Mutational analysis of a minibinder against a winged helix-turn-helix regulator

The target is a winged helix-turn-helix transcriptional regulator from the Terrabacteria group, possibly a single domain of the full protein.

Target sequence: MPGSSTKPSIHIDRDRFEVKVDNRRIMLTFMEYQLLNVLASEAGKVFTRKELLSSVWGYAYFGGTRTVDVHIRRLRSKLNDIDHSIIETVRNVGYRFVD

The starting design is an 88-residue minibinder: MIKFKKKKLKNGIVYTAIVKSKKDKKRKYIKQIGIFRSKSEKSKKIIVFVEVFLYDKNLEDYVLKSGMRLKFKKIKEALKEVEKILKQ

Structure prediction before any mutation:
């Protein structure tokens, strides 16, 4: 009963720009896909909000660093990452993709 | 004629432009169109995307509210789609 089966299976097909959750294709916006792709490309690395903003949006982006938090929330929802076991928040530092 | 800004991203190059924005006292939004090309030689696809951002007073920041993306095999097809979107 404890919990090894509650983590969704995530597959990123970078050649097709497609993402599957539990073998079901999901629709991500361009920025959501880019955010996931950056995080997953260096699984385990903790990215700061500023690093993610720069890597995903470019620093001349018309919004601020809070857009990172909003996109993480949206991405978690679409990945069905309810317990944040796929994308972890590292308190006071940033976010990482768990491999 | 809309000018696109080039940005180098970790996984490719994107060209973006603000297609429409509304600046009034009550509400602000930005509609952005983009063309993205991956660094990967295996991916020959060109992505056209549109994203709509709304200003959120509580966050004091623009928040993505909606977006779409389409994949194309050839730049000519992608540019035709961009023209279609710009006329909307």
């Amino acid at each position: 009963m404890p919990g090894s089966s509650t983590k969704p299976s995530i597959h990123i097909d970078r050649d097709r720009f497609e993402v599957k959750v539990d073998n079901r294709r999901i629709m991500l916006t361009f920025m959501e896909y880019q955010l996931l792709n950056v995080l997953a490309s260096e699984a385990g690395k903790v990215f700061t909000r500023k690093e993610l903003l720069s890597s995903v949006w470019g620093y001349a982006y018309f919004g601020g660093t809070r857009t990172v938090d909003v996109h993480i929330r949206r991405l978690r929802s679409k990945l069905n990452d309810i317990d944040h076991s796929i994308i972890e928040t590292v308190r006071n530092v940033g976010y990482r993709f768990v491999d | 004629m809309i000018k696109f800004k080039k940005k180098k991203l970790k996984n490719g190059i994107v060209y973006t432009a603000i297609v429409k924005s509304k600046k009034d006292k009550k509400r602000k939004y930005i509609k952005q169109i983009g063309i993205f090309r991956s660094k990967s030689e295996k991916s020959k696809k060109i992505i056209v995307f549109v994203e709509v951002f709304l200003y959120d007073k509580n966050l004091e920041d623009y928040v993505l509210k909606s977006g779409m993306r389409l994949k194309f095999k050839k730049i000519k097809e992608a540019l035709k789609e961009v023209e279609k979107i710009l006329k909307q």

The site on the target spans a loop and strand from R14 to E18, the region from L28 to E42, a loop rich in glycine and aromatic residues from G58 to G64, and a helix bearing R66, T67, V70, H71 and R74. All structures and effects on binding are computed rather than measured, and may be mistaken. Each trial mutates the best design so far and is compared with it.

1. The paired mutations K7I and E51I rank worse. Binder K7, on the first strand, has no persistent target contact, while E51, on the fourth, hydrogen-bonds to the backbone of target M31. Isoleucine cannot make that bond, but the variant has no reliable pose and neither mutation can be blamed alone.

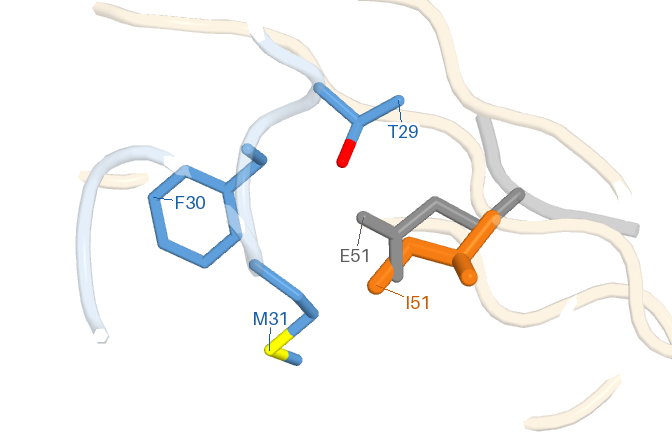
E51I on the earlier pose near target T29, F30 and M31, with the old side chain gray, the new one orange and target residues blue. Only one of the repeated predictions is pictured each time, with dashes for its possible hydrogen bonds; the description keeps to bonds found in a majority of the models.

2. With L59I, predicted affinity falls sharply. This binder loop leucine only grazes target R66 and V70, and the variant cannot be placed with confidence. Such faint contacts do not explain the loss, and the starting design is retained.

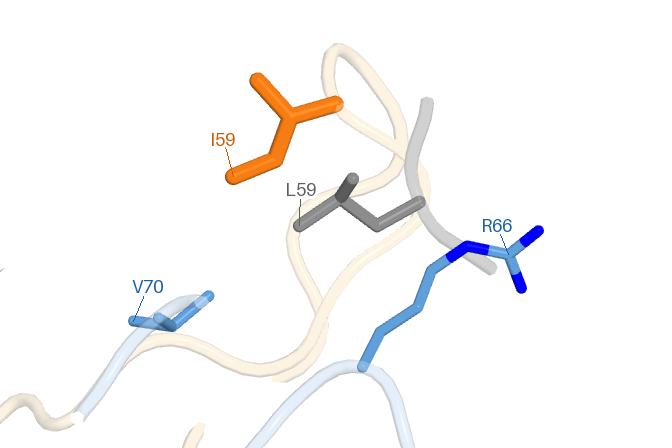
L59I on the earlier pose, beside target R66 and V70.

3. Combining L59I with L64V ranks far better, and this becomes the best design so far. Binder I59 now packs against target R66, T67 and V70. On the fifth strand, V64 keeps the leucine's contact with target T29 and backbone bond to R74, adds packing on M31, and engages H71 through a backbone bond. Neighbouring binder V63 also settles on target H71. Valine favours strand geometry and may seat this segment better. It reverses the effect of L59I alone, though it is not tested without it.

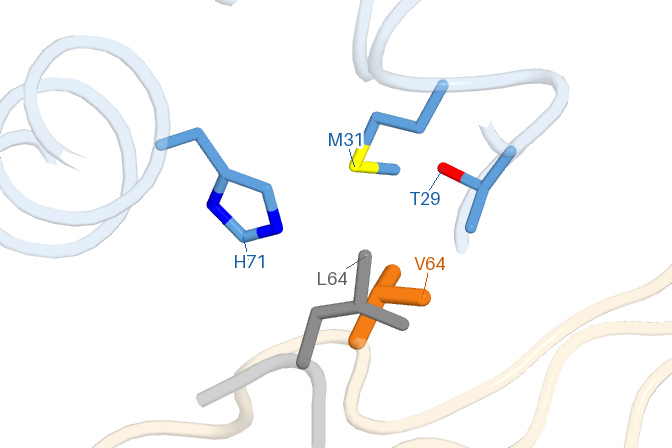
L64V with target T29, M31 and H71.

4. S43G lowers predicted affinity. The binder's loop serine rests against target D15, whereas glycine has no lasting contact. The pose shifts, breaking the salt bridge from binder K10 to target E42. A more flexible loop may hold this edge less well.

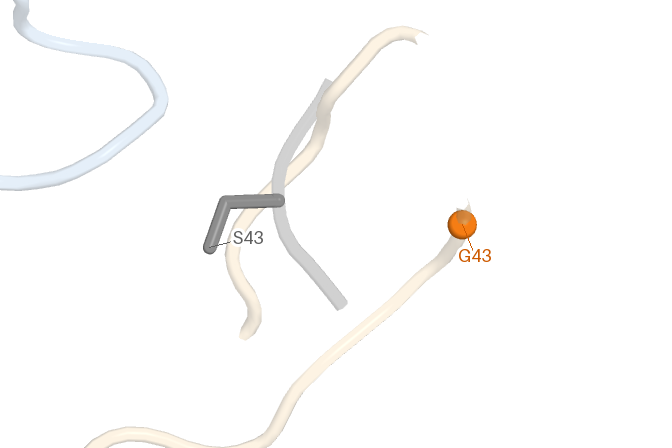
S43G, with the old binder laid onto the new pose.

5. E51R ranks far worse. The binder glutamate hydrogen-bonds to target Y59 and the backbone of M31, and no dependable pose emerges with arginine. The site probably needs a hydrogen-bond acceptor, which neither arginine nor the earlier isoleucine supplies.

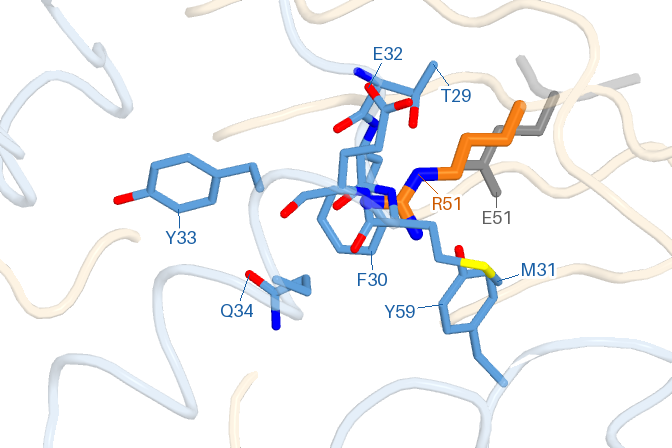
E51R on the earlier pose, near target F30, M31 and Y59.

6. Predicted affinity drops steeply with K65Q. Binder K65, on the fifth strand, lies near target R74, so removing its charge might be expected to help. Instead the glutamine finds no stable partner, the pose moves, and binder K10 and N11 lose target E42 and Q34. The local contacts do not account for this.

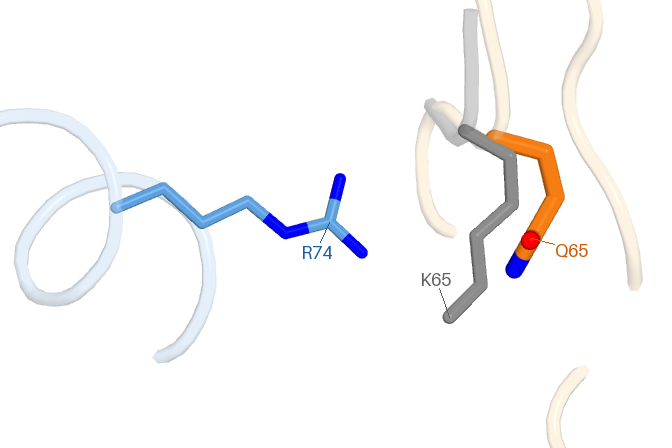
K65Q beside target R74.

7. F36I ranks far worse. On the binder's third strand, both side chains pack against target F17 and F30, but with isoleucine the pose shifts and binder K7 leaves target G58 and Y59. The broad ring may fill this aromatic patch in a way that a smaller, branched side chain cannot.

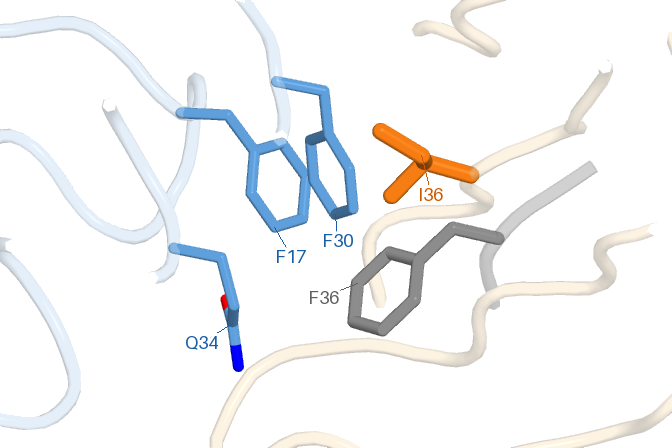
F36I with target F17, F30 and Q34.

8. L9S brings a large fall in predicted affinity. The leucine, on the binder's first strand, only brushes target Q34, S55 and Y59, yet the serine variant has no reliable pose. Its hydrophobic bulk may matter more than these contacts suggest.

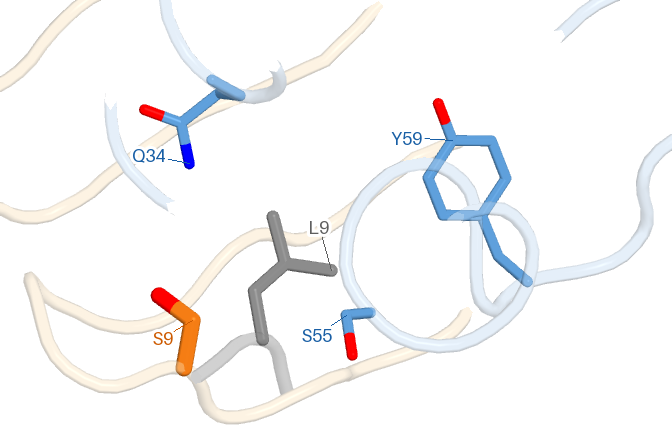
L9S near target Q34, S55 and Y59.

9. K71N ranks far worse. From the binder's fifth strand, the lysine forms a salt bridge with target E18 and hydrogen-bonds to the backbone of R16. The variant's pose is uncertain, plausibly because asparagine lacks both the reach and the charge.

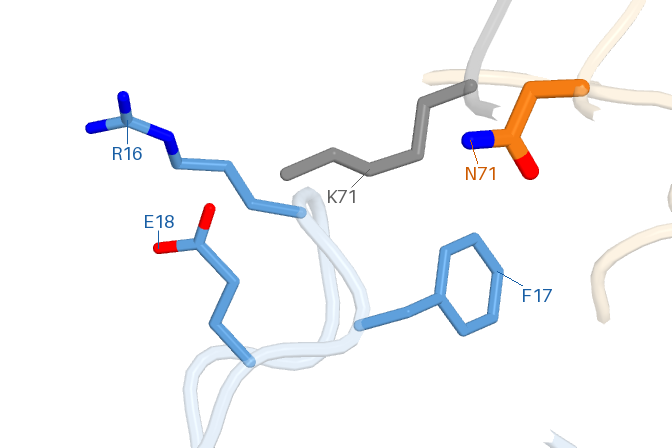
K71N beside target R16, F17 and E18.

10. With R69F, predicted affinity falls a long way. Binder R69, also on the fifth strand, donates hydrogen bonds to the backbone of target F17 and L28 while lying against F30. Phenylalanine packs on F17 and F30 but cannot make those bonds, suggesting that packing alone is insufficient here.

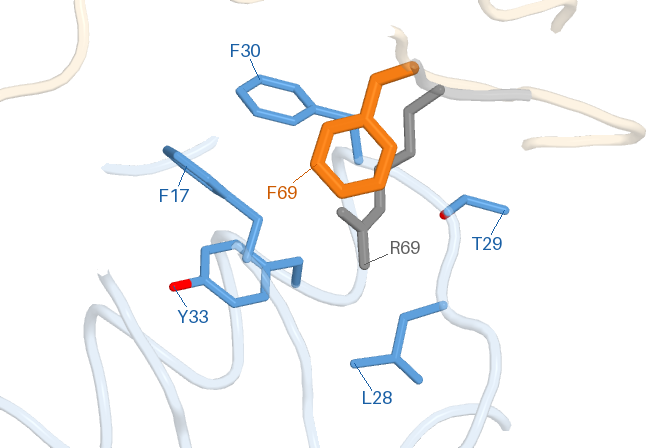
R69F with target F17, L28 and F30.

11. K45I raises predicted affinity and is carried forward. The binder's loop lysine packs against target F17, and isoleucine extends that contact to R16. A nonpolar side chain probably suits the ring and the arginine's aliphatic stem, without placing a like charge beside it.

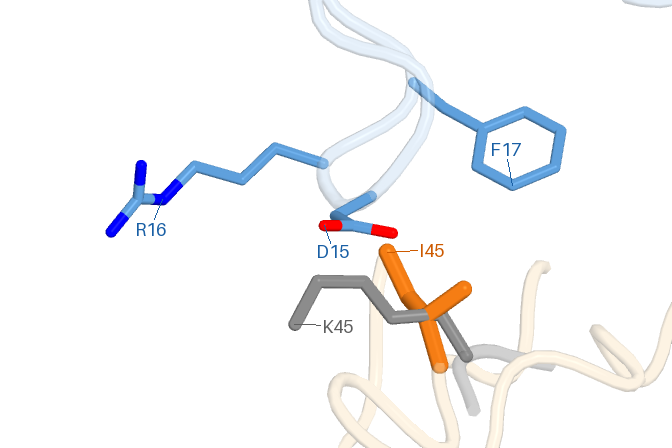
K45I with target D15, R16 and F17.

12. N11Q ranks far worse. The binder's loop asparagine hydrogen-bonds to target Q34, while glutamine makes no regular contact, and the adjacent K10 loses target E42. Since the amide is conserved, side-chain length appears to be decisive.

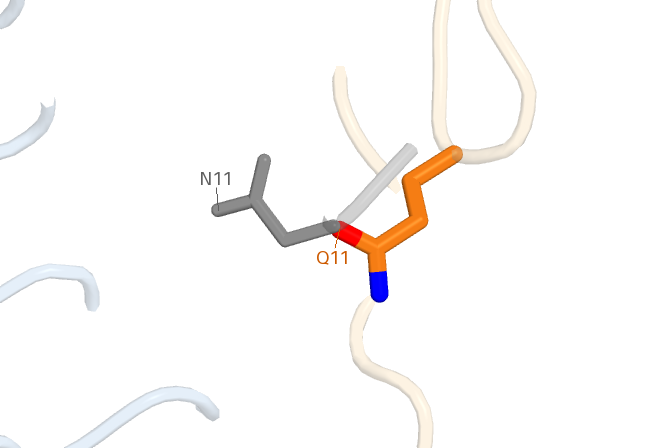
N11Q, with the old binder laid onto the new pose.

13. Y62P greatly reduces predicted affinity. Binder Y62, in the fifth strand, packs against target F62 and makes a backbone hydrogen bond to T67. Proline removes the aromatic ring and the backbone NH and tends to disrupt strands, any of which could explain why no convincing pose is found.

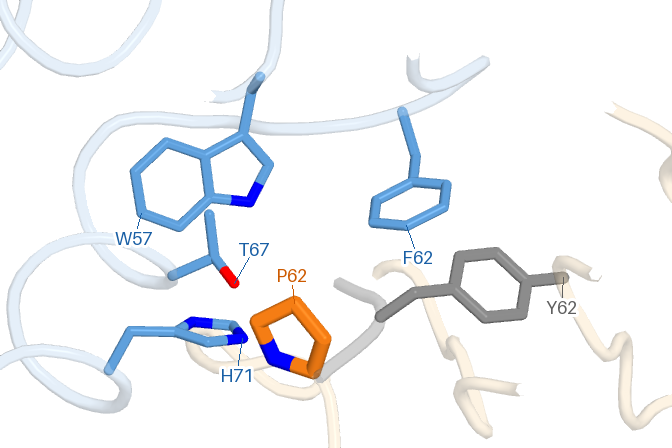
Y62P on the earlier pose, near target F62, T67 and H71.

14. V64S ranks worse. Binder S64 retains the backbone bond to target R74 but loses the one to H71, along with valine's packing on T29 and H71. With trial 3, this suggests that the position prefers a compact hydrophobic side chain.

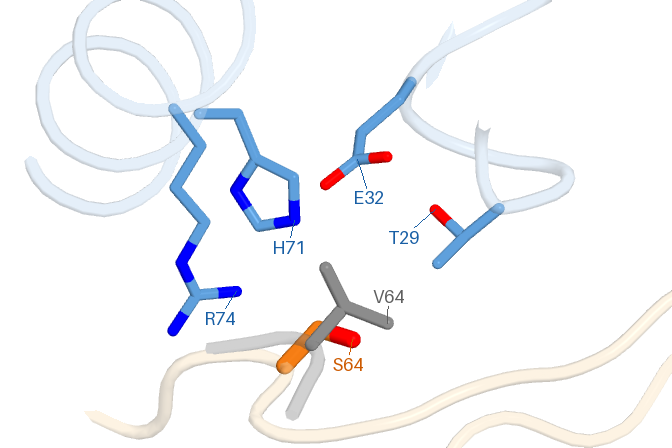
V64S with target T29, H71 and R74.

15. D61T leaves predicted affinity essentially unchanged and is not kept. In the binder's fifth strand, threonine preserves the aspartate's hydrogen bond to the backbone of target G64 and its packing on T67, exchanging G63 for R66. A short polar group seems sufficient, charged or not.

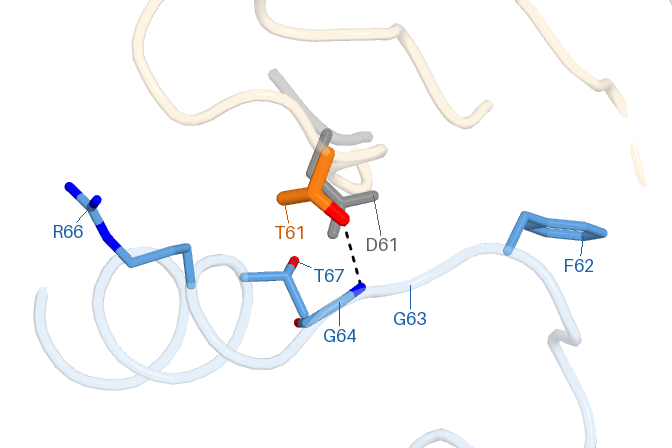
D61T with target G63, G64, R66 and T67.

16. I45E ranks far worse. The binder loses its packing here against target R16 and F17, and the glutamate forms no lasting salt bridge with the arginine. The order of isoleucine, lysine and glutamate fits a preference for nonpolar contact, and nearby target D15 may also repel an acid.

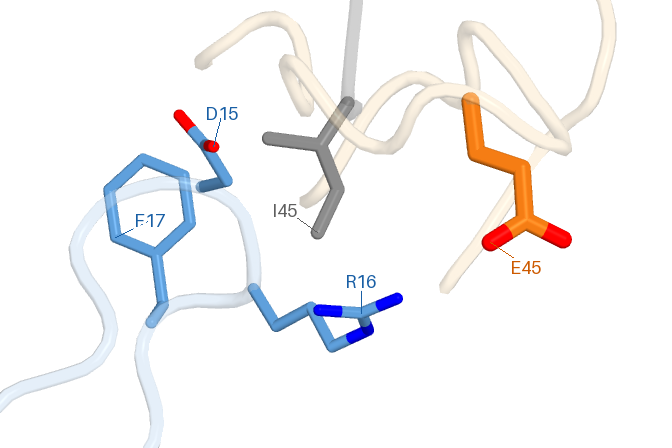
I45E near target D15, R16 and F17.

17. Predicted affinity falls heavily with F53L. On the binder's fourth strand, phenylalanine packs against target M31 and F62, whereas leucine keeps no steady hold on either. The reach and flat face of the ring appear to be needed.

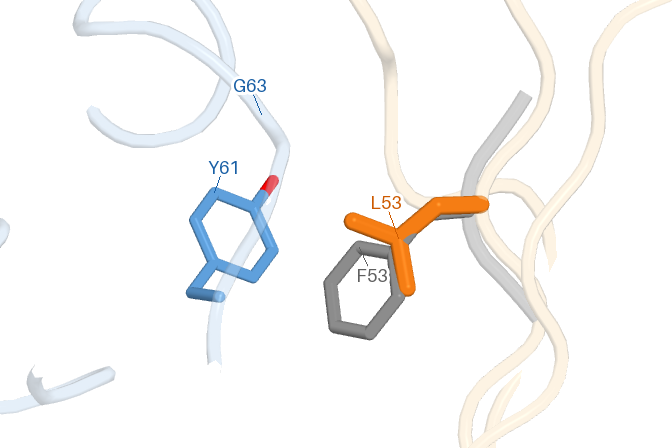
F53L near target Y61 and G63, with the old binder laid onto the new pose.

18. Together, K5M and S66A rank about the same as the best design so far, and are not adopted. On the binder's first strand, M5 gives up the lysine's packing on target Y61. On the fifth, serine and alanine alike only skim target T29. Both positions may be tolerant, although opposing effects could cancel.

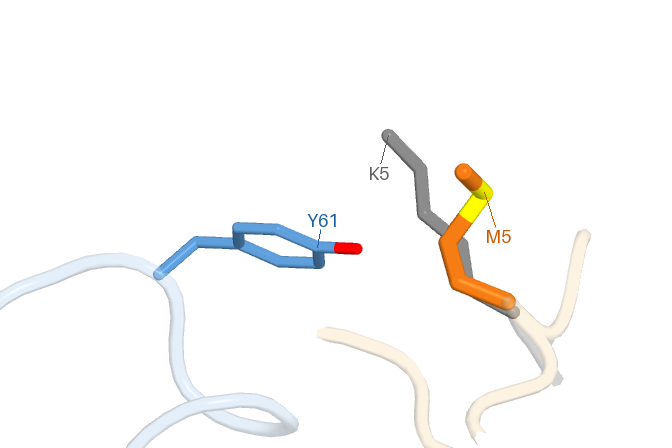
K5M beside target Y61.

19. K7V raises predicted affinity and is retained. Valine on the binder's first strand packs against target G58 and Y59, as lysine did. Binder K5 and Q32 gain hydrogen bonds to the backbone of target A60 and Y59, respectively, although I30 loses target F62 and I45 loses target F17. The smaller side chain may let the sheet fit this loop more closely.

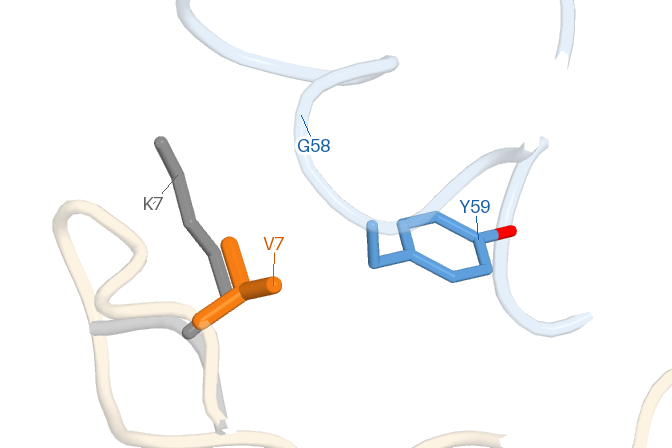
K7V with target G58 and Y59.

The best design overall carries K7V, K45I, L59I and L64V. It ranks far better than the starting design, and its interface is predicted with confidence.

Final sequence: MIKFKKVKLKNGIVYTAIVKSKKDKKRKYIKQIGIFRSKSEKSKIIIVFVEVFLYDKNIEDYVVKSGMRLKFKKIKEALKEVEKILKQ

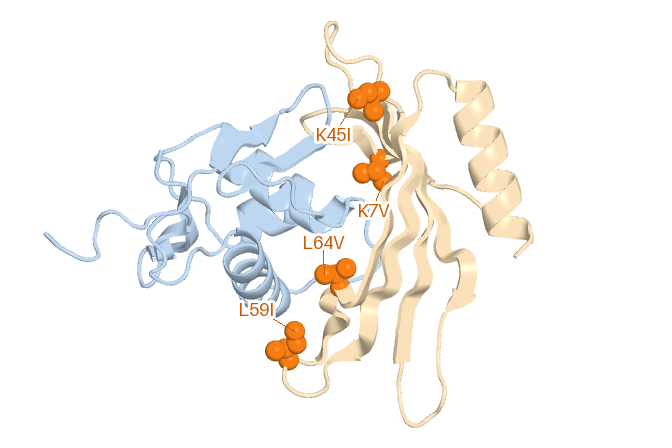
The final complex, with the target pale blue, the binder pale orange and side chains that differ from the start as orange spheres.

Against this target, the predictions favour aromatic packing flanked by precisely placed polar groups. Binder F36 covers target F17 and F30, and binder F53 and Y62 meet target F62. Compact, branched hydrophobic residues are favoured at binder position 7 against target G58 and Y59, at 45 against target R16, and at 59 and 64, as a pair, along the target helix from R66 to R74.

The favoured polar groups are an acceptor at binder 51 for the target backbone at F30 and M31, arginine at 69 for the backbone of target F17 and L28, lysine at 71 for target E18, and asparagine at 11 for target Q34. Binder 61 accepts either aspartate or threonine. The salt bridge from binder K10 to target E42 disappears in many poorer variants, though it is never tested directly.

The predictions disfavour smaller replacements for the binder's aromatic residues, serine at 9 or 64, glycine at 43, an acid at 45 and proline at 62. They also argue for keeping binder L9 and K65, whose importance is not evident from their contacts when tested.